User: The target is gamma-glutamylaminecyclotransferase.

Target sequence: MALVFVYGTLKRGQPNHKVLLDSANGSAAFRGRGRTAEPFPLVIAGEHNIPWLLHLPGRGHRVAGEIYRVDEQMLRFLDDFEGCPHMYQRTVVPVEVLTWEGEGSPGDRVQCFVYSTATSPPEWAHLPHHESYDAEGPHGLRYNPRENR

Starting minibinder: SAMAELSRAERRALAANYRSRIAGTLASLGDPSKSKAVAARLFELILFGVEMLRVILRIIRELGGDPDEIDANERAADRFEREAREAYERHLQQ

A model of the two together, with the target as the first chain:
């Protein structure tokens, strides 16, 4: 079992959350909400408005997201789903817990896997930095999933 | 632009890095055992990568890069996109 922090389209109510619910992909259990302990740039980029966490710790905001406990099958599925290692890379970051369904308390830090990119065009660091992602948010940049084109 | 702070060699390496990322992701999309959900995501990520490679090439051209090298990379981007659409279509037909 591993902890994964999701900040983008995999969050509850977001376009790709359904893959966490599909038992064919493995198991995932919601454990809480948190923010990254260090700031990271969370940007929405490209014509399909994909959210990307840039591996530039110390820049941007402490990004809000959700913590899931996943089994090894789900972790392998998510690596494939995120095009690892080529498009996104899976790293470990500390996450400060805001709400928690586990044994910890709010304010605790837990180590979570996160999908981010260490190699992006330098211009991305100058896009607007978000504290949280919502595909229907006020930024107006609507996510366009490919499976329903 | 922030790319203007990079050397010519660094800009060339950035484009090569994106070609490599797209090629690796396209190889994954070509695996018929990937689920439709994974295939759709990989296709999305390839199209994004191709878009970014084209942005990078446009900036390199504005900064005086080698037009033959740029044109070769543009042809690679076009080929990646075509191959990704063909591979994704094969998944839809499973």
């Amino acid at each position: 079992m591993a902890l994964v922090f999701v900040y983008g389209t995999l969050k509850r109510g977001q376009p790709n959350h359904k893959v966490l619910l599909d038992s064919a992909n493995g198991s995932a259990a919601f454990r809480g909400r948190g923010r990254t302990a260090e700031p990271f740039p969370l940007v929405i980029a490209g014509e399909h408005n994909i959210p990307w966490l840039l591996h530039l710790p110390g820049r941007g905001h402490r990004v809000a997201g959700e913590i899931y406990r996943v089994d090894e099958q789900m972790l392998r599925f998510l690596d494939d789903f995120e095009g690892c290692p080529h498009m996104y890379q899976r790293t470990v970051v500390p996450v400060e817990v805001l709400t928690w369904e586990g044994e910890g308390s709010p304010g605790d830090r837990v180590q979570c896997f996160v999908y981010s990119t260490a190699t992006s065009p330098p211009e991305w660091a100058h896009l607007p930095h978000h504290e949280s992602y919502d595909a229907e948010g006020p930024h107006g940049l609507r996510y366009n999933p490919r499976e329903n084109r | 632009s922030a790319m203007a702070e990079l050397s010519r060699a660094e800009r060339r390496a950035l484009a090569a890095n994106y070609r490599s990322r797209i090629a690796g992701t396209l190889a994954s999309l070509g695996d018929p055992s990937k689920s439709k959900a994974v295939a759709a995501r990989l296709f999305e990520l390839i199209l994004f990568g191709v878009e970014m490679l084209r942005v990078i090439l446009r900036i390199i051209r504005e900064l005086g890069g080698d037009p033959d090298e740029i044109d070769a990379n543009e042809r690679a981007a076009d080929r990646f996109e075509r191959e990704a659409r063909e591979a994704y279509e094969r998944h839809l037909q499973q």

Advisor: All structures and outcomes here are computed by a prediction model, not measured.

User: What do the binder substitutions L6→F, Y18→N and V38→E do? L6 grazes target P122, Y18 rests on P121, and V38 sits against F77, D80 and F81.

Advisor: Together they are predicted to weaken binding greatly, so the starting sequence remains the working design. The model cannot place this mutant reliably. A glutamate beside target D80 and two phenylalanines could be unfavorable, but no substitution is isolated.

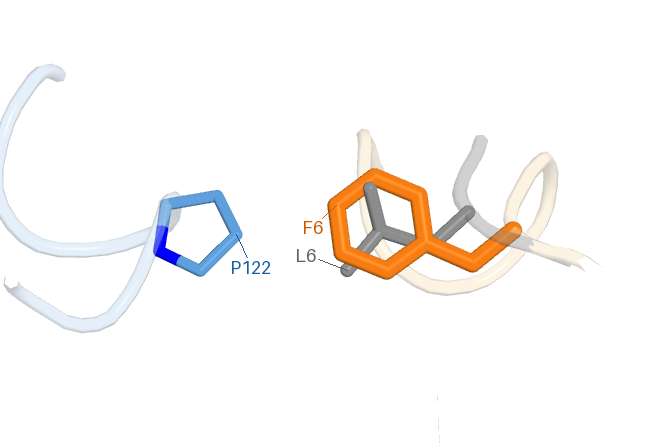
L6→F overlaid on the earlier pose near target P122, with the old side chain gray, the new one orange and the target blue. Throughout, dashed lines are the polar contacts of just the one model drawn; the text follows the consensus of the predictions, so the two can differ.

User: What about F48→A alone? F48, on the binder's second helix, contacts target A45, G46, I50, W52 and W124.

Advisor: This mutant is far inferior by the score. Alanine makes no lasting target contact, and binder L45 also loses target W52. The large ring probably fills a hydrophobic patch that a methyl group cannot.

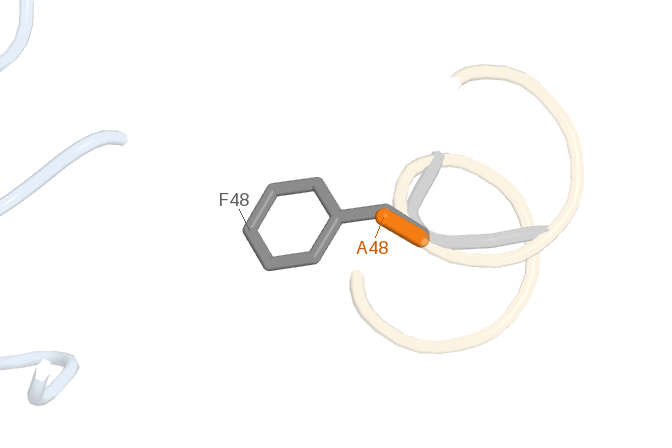
F48→A, with the old binder overlaid on the new pose and no target residue near enough to draw.

User: And M3→F, N17→D and R21→M? M3 meets target P122 and E123, and N17 brushes T119. R21, on the first helix, hydrogen-bonds to target T117 and the backbone of H86, M87 and T119.

Advisor: The combination is expected to hurt. F3 lies against target P121, P122 and E123, while D17 has no stable partner. M21 still touches target H86, M87 and T119, but without arginine's hydrogen bonds, which may account for part of the loss.

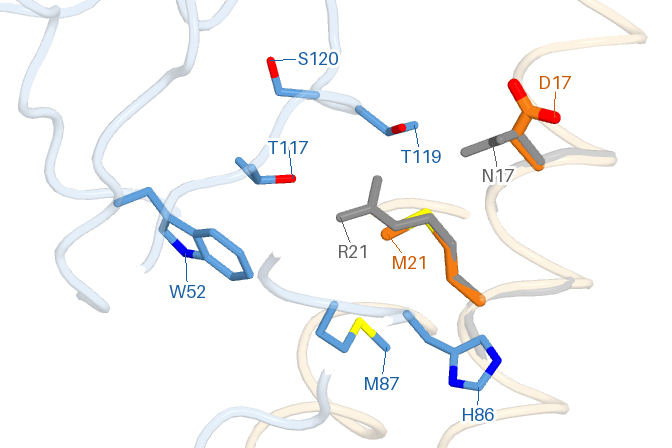
R21→M and N17→D, with target H86, M87, T117 and T119.

User: How do N17→G, L47→F and E51→K fare? N17 grazes target T119, L47 leans on R146, and E51 contacts G46 and E47, hydrogen-bonding to the latter's backbone.

Advisor: By the model, this mutant is much less likely to bind. Its placement is uncertain, so new contacts are unknown. Glycine might loosen the first helix, though any of the three could be responsible.

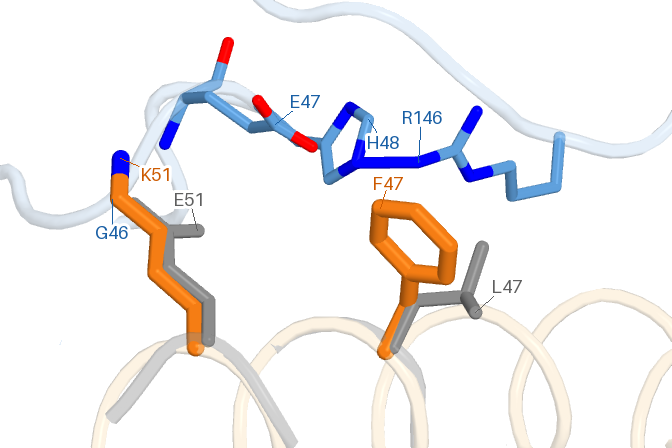
E51→K and L47→F overlaid on the earlier pose, with target G46, E47, H48 and R146.

User: Binder E51 lies near the like charge of target E47 while bonding to its backbone. What does E51→R do?

Advisor: It is predicted to be strongly deleterious, and no dependable pose emerges. Opposite charges look attractive, but arginine's side chain cannot accept a backbone hydrogen bond as glutamate can, and that bond may matter more.

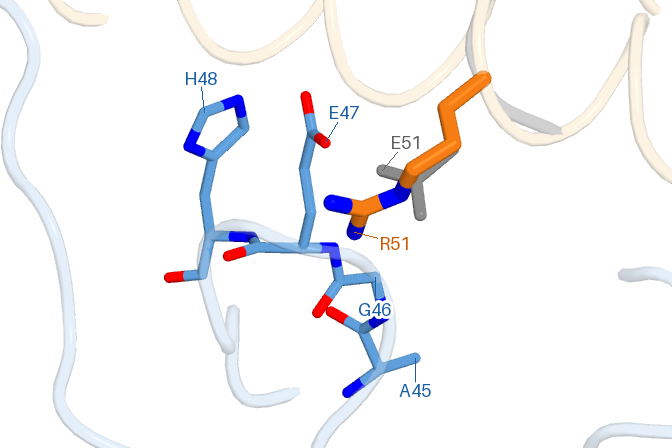
E51→R overlaid on the earlier pose, with target A45, G46, E47 and H48.

User: What about N17→A, where the asparagine only skims target T119?

Advisor: It is expected to hurt badly. The model finds no convincing arrangement for the complex, and so slight a contact does not explain why.

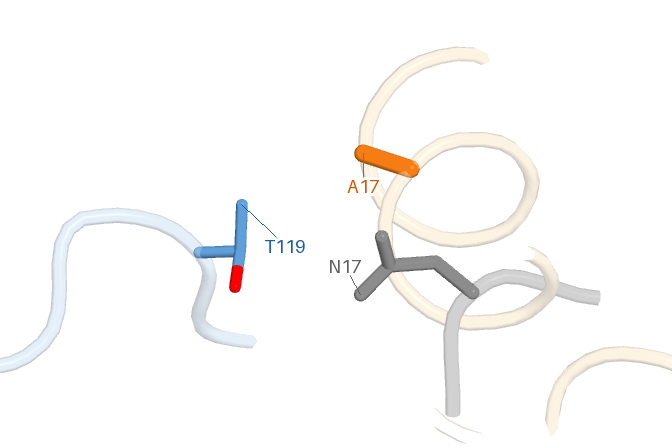
N17→A overlaid on the earlier pose beside target T119.

User: And M52→L? This second-helix methionine rests against target W124.

Advisor: The mutant is markedly inferior by the score and has no reliable pose. Both residues are hydrophobic, so shape may be the issue: branched leucine might fit against the tryptophan less easily than a flexible, unbranched chain.

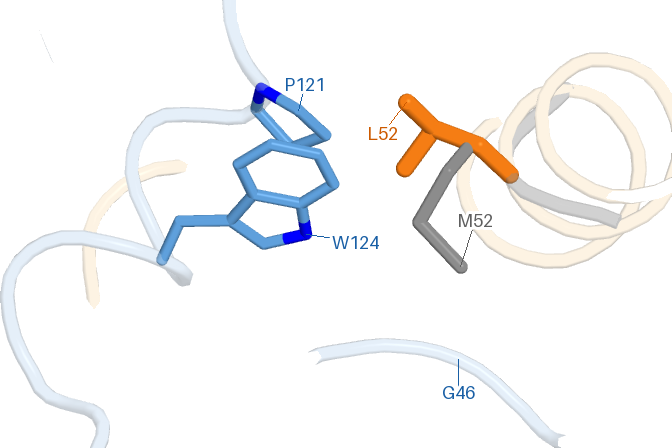
M52→L overlaid on the earlier pose, with target G46, P121 and W124.

User: What happens with Y18→E, R41→K and E44→D? Y18 touches target P121, R41 lies on F81 and forms a salt bridge with E82, and E44 contacts I50 and hydrogen-bonds to Y143.

Advisor: Binding is predicted to weaken sharply, with no trustworthy placement. Lysine and aspartate keep their positions' charges but shorten the reach, which could matter, as could losing the ring at binder position 18.

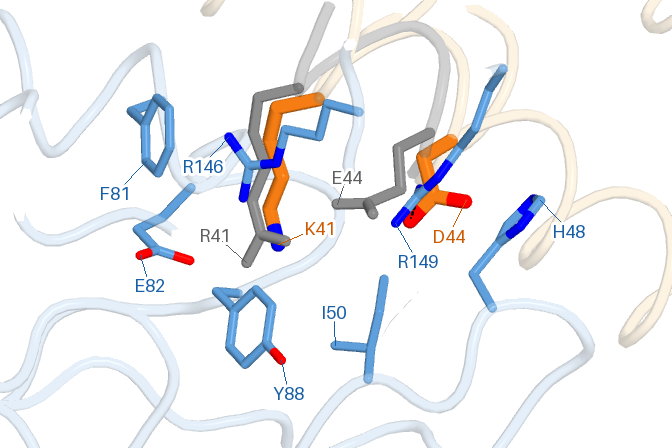
R41→K and E44→D, with target I50, F81, E82 and R146.

User: What does Y18→L do by itself, at that contact with target P121?

Advisor: It makes the design far less likely to bind, by the model. The binder shifts, L18 has no persistent target contact, and binder L45 loses target W52. A flat aromatic ring probably suits the proline better than leucine does.

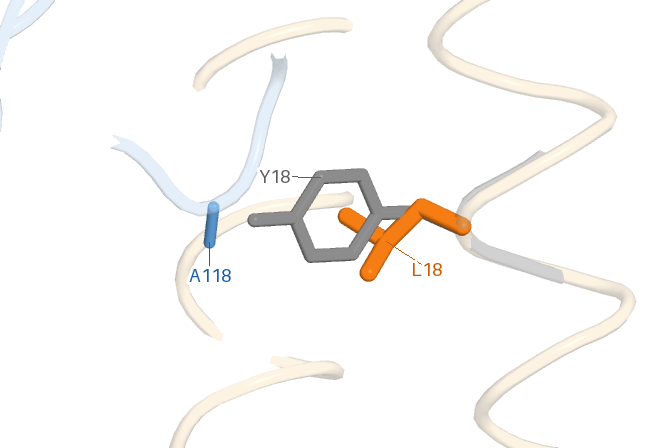
Y18→L near target A118, with the old binder overlaid on the new pose.

User: How about A2→V, E44→Q and F48→R? A2 touches target P122, E44 meets I50 and Y143, and F48 occupies the patch around W52.

Advisor: The set is predicted to be highly deleterious, leaving the pose unresolved. Putting a charge into a hydrophobic patch is a plausible cause, although the other substitutions may contribute.

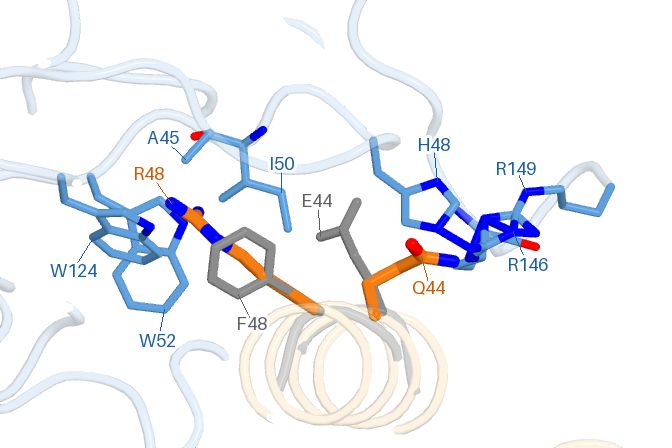
F48→R and E44→Q overlaid on the earlier pose, with target I50, W52, W124 and R146.

User: And S20→H, R41→Y and F48→M? S20 brushes target H86, R41 engages F81 and E82, and F48 lies among I50, W52 and W124.

Advisor: This mutant is far inferior by the score, and its contacts cannot be read with confidence. Tyrosine cannot form the salt bridge and methionine lacks phenylalanine's broad face, so either could be costly.

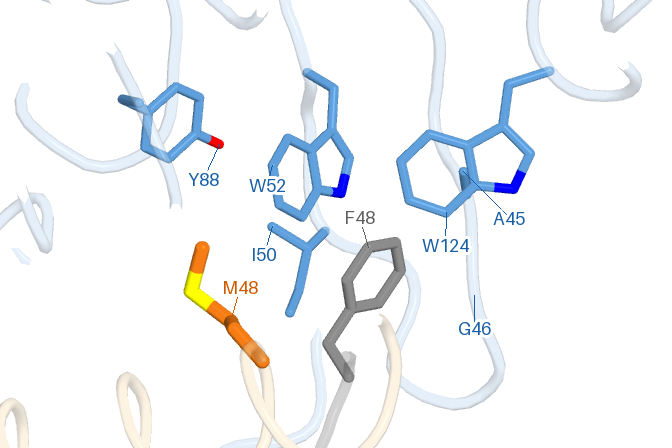
F48→M, with target I50, W52, Y88 and W124.

User: What of R21→H, A37→N and F48→E? R21 bonds to target H86, M87, T117 and T119, A37 grazes V19 and F81, and F48 covers the hydrophobic patch.

Advisor: These are expected to hurt severely. No credible pose results. Histidine may be too short for arginine's hydrogen bonds, and burying glutamate is usually costly, but the effects cannot be separated.

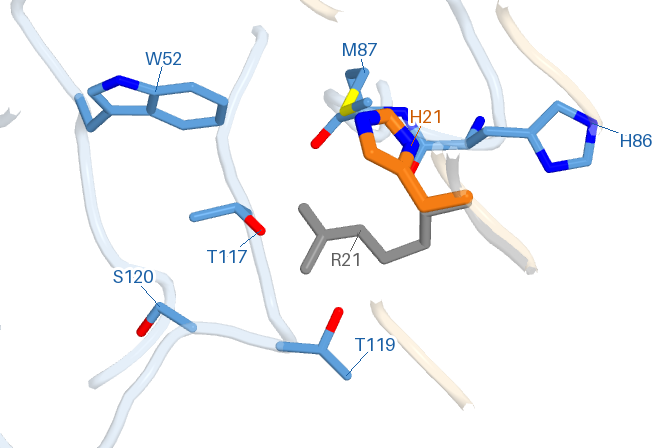
R21→H overlaid on the earlier pose, with target H86, M87, T117 and T119.

User: What about G24→L, T25→G and F48→Y? G24 skims target H86, T25 rests on M87, and F48 reaches A45, G46, I50, W52 and W124.

Advisor: They are predicted to weaken binding greatly. L24 gains contact with target H86, but G25 loses M87 and only brushes H86. Y48 keeps target I50, W52 and W124 while losing A45 and G46. Its hydroxyl may fit poorly, or glycine may destabilize the first helix.

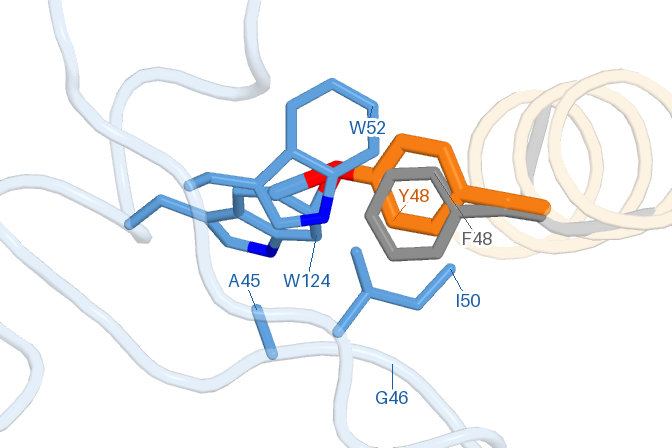
F48→Y, with target A45, G46, I50, W52 and W124.

User: And A40→L, E44→L and E51→V? A40 just reaches target R146, E44 bonds to Y143, and E51 bonds to the backbone of E47.

Advisor: By the model, binding becomes much less likely, and the binder has no settled position. Nonpolar side chains cannot replace either glutamate's hydrogen bond, which may explain the loss.

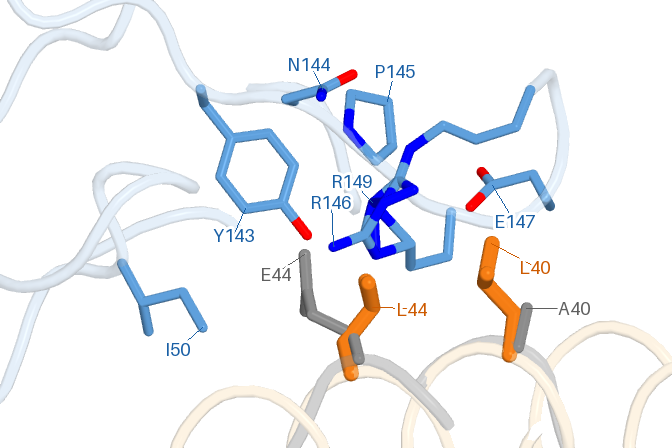
E44→L and A40→L overlaid on the earlier pose, with target I50, Y143, R146 and E147.

User: How do Y18→F, S35→P and A40→E fare? Y18 sits on target P121, the loop residue S35 grazes F77, and A40 grazes R146.

Advisor: This mutant is superior by the score and becomes the working design, carrying all three substitutions forward. Each keeps much the same contact, while binder A2 gains one with target E123. Phenylalanine preserves the ring, proline may stiffen the loop, and glutamate may complement target R146, but none can be credited alone.

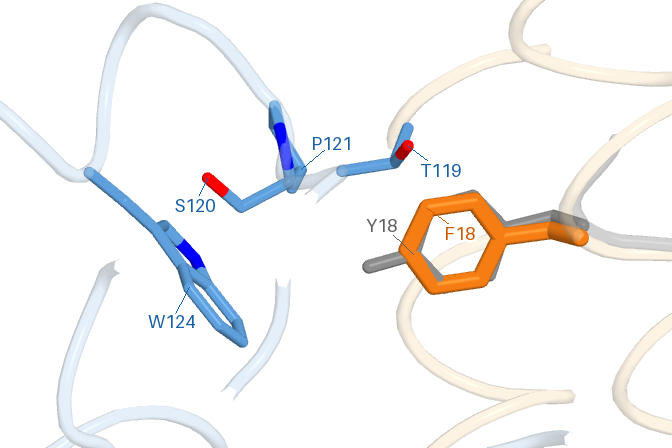
Y18→F, with target T119, S120, P121 and W124.

User: In this working design, binder N17 rests against target T119. What does N17→A do here?

Advisor: It is predicted to be about neutral, and N17 stays. Alanine only brushes target T119. The same substitution is strongly deleterious by the score in the starting design, so the working design may have a sturdier interface that tolerates a small loss.

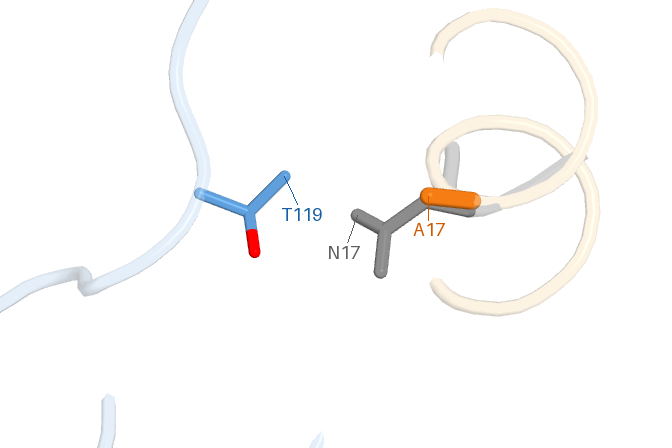
N17→A beside target T119.

User: And M52→Q, where the methionine lies against target W124?

Advisor: It is predicted to strengthen binding and joins the working design. Q52 still lies against target W124 and adds a hydrogen bond to it. Binder L14 and K34 also gain close contact with target P121 and D80, respectively. Glutamine probably preserves methionine's reach and flexibility, unlike leucine, while offering a polar tip.

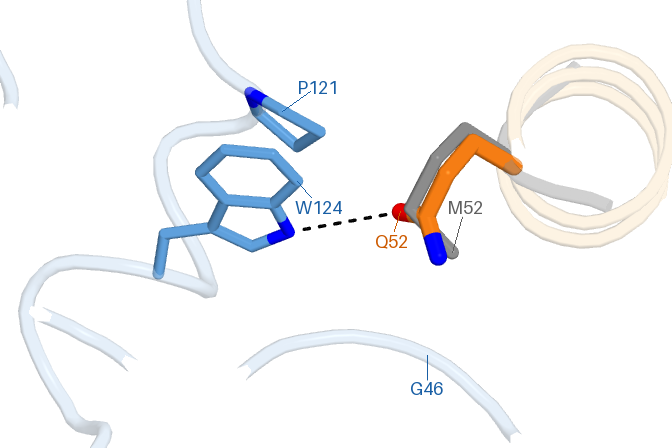
M52→Q, with target G46, P121 and W124.

User: Which design is best overall?

Advisor: The one carrying Y18→F, S35→P, A40→E and M52→Q. It is far superior to the start by the score, and its interface is predicted with confidence.

Final sequence: SAMAELSRAERRALAANFRSRIAGTLASLGDPSKPKAVAERLFELILFGVEQLRVILRIIRELGGDPDEIDANERAADRFEREAREAYERHLQQ

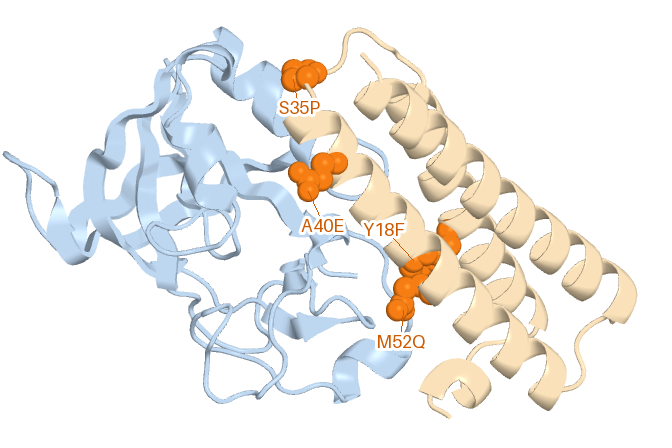
The whole final complex, with the target pale blue, the binder pale orange and side chains that differ from the start as orange spheres.

User: What does this target want from a binder?

Advisor: The predictions favor phenylalanine at binder position 48, against target I50, W52 and W124, and an aromatic ring at 18, against target P121. They also favor glutamate at 51 for the backbone of target E47, and glutamine at 52 for target W124. Single substitutions support each of these preferences.

Around them, the modelled interface uses long polar side chains: binder R21 bonds to target T117 and nearby backbone, binder R41 pairs with target E82, and binder E44 bonds to target Y143. Binder V38 and L45 add nonpolar contact, and the binder's first residues meet target P122 and E123. Evidence here is less direct, coming from contacts or combined substitutions, as it does for binder P35 and E40.

The predictions argue against shrinking F48, putting leucine at 18 or 52, or reversing the charge at 51. More tentatively, they disfavor a charge at 48 and the loss of hydrogen bonds at 21 and 44. Even a lightly contacting residue such as binder N17 deserves care, since its predicted importance depends on the rest of the design.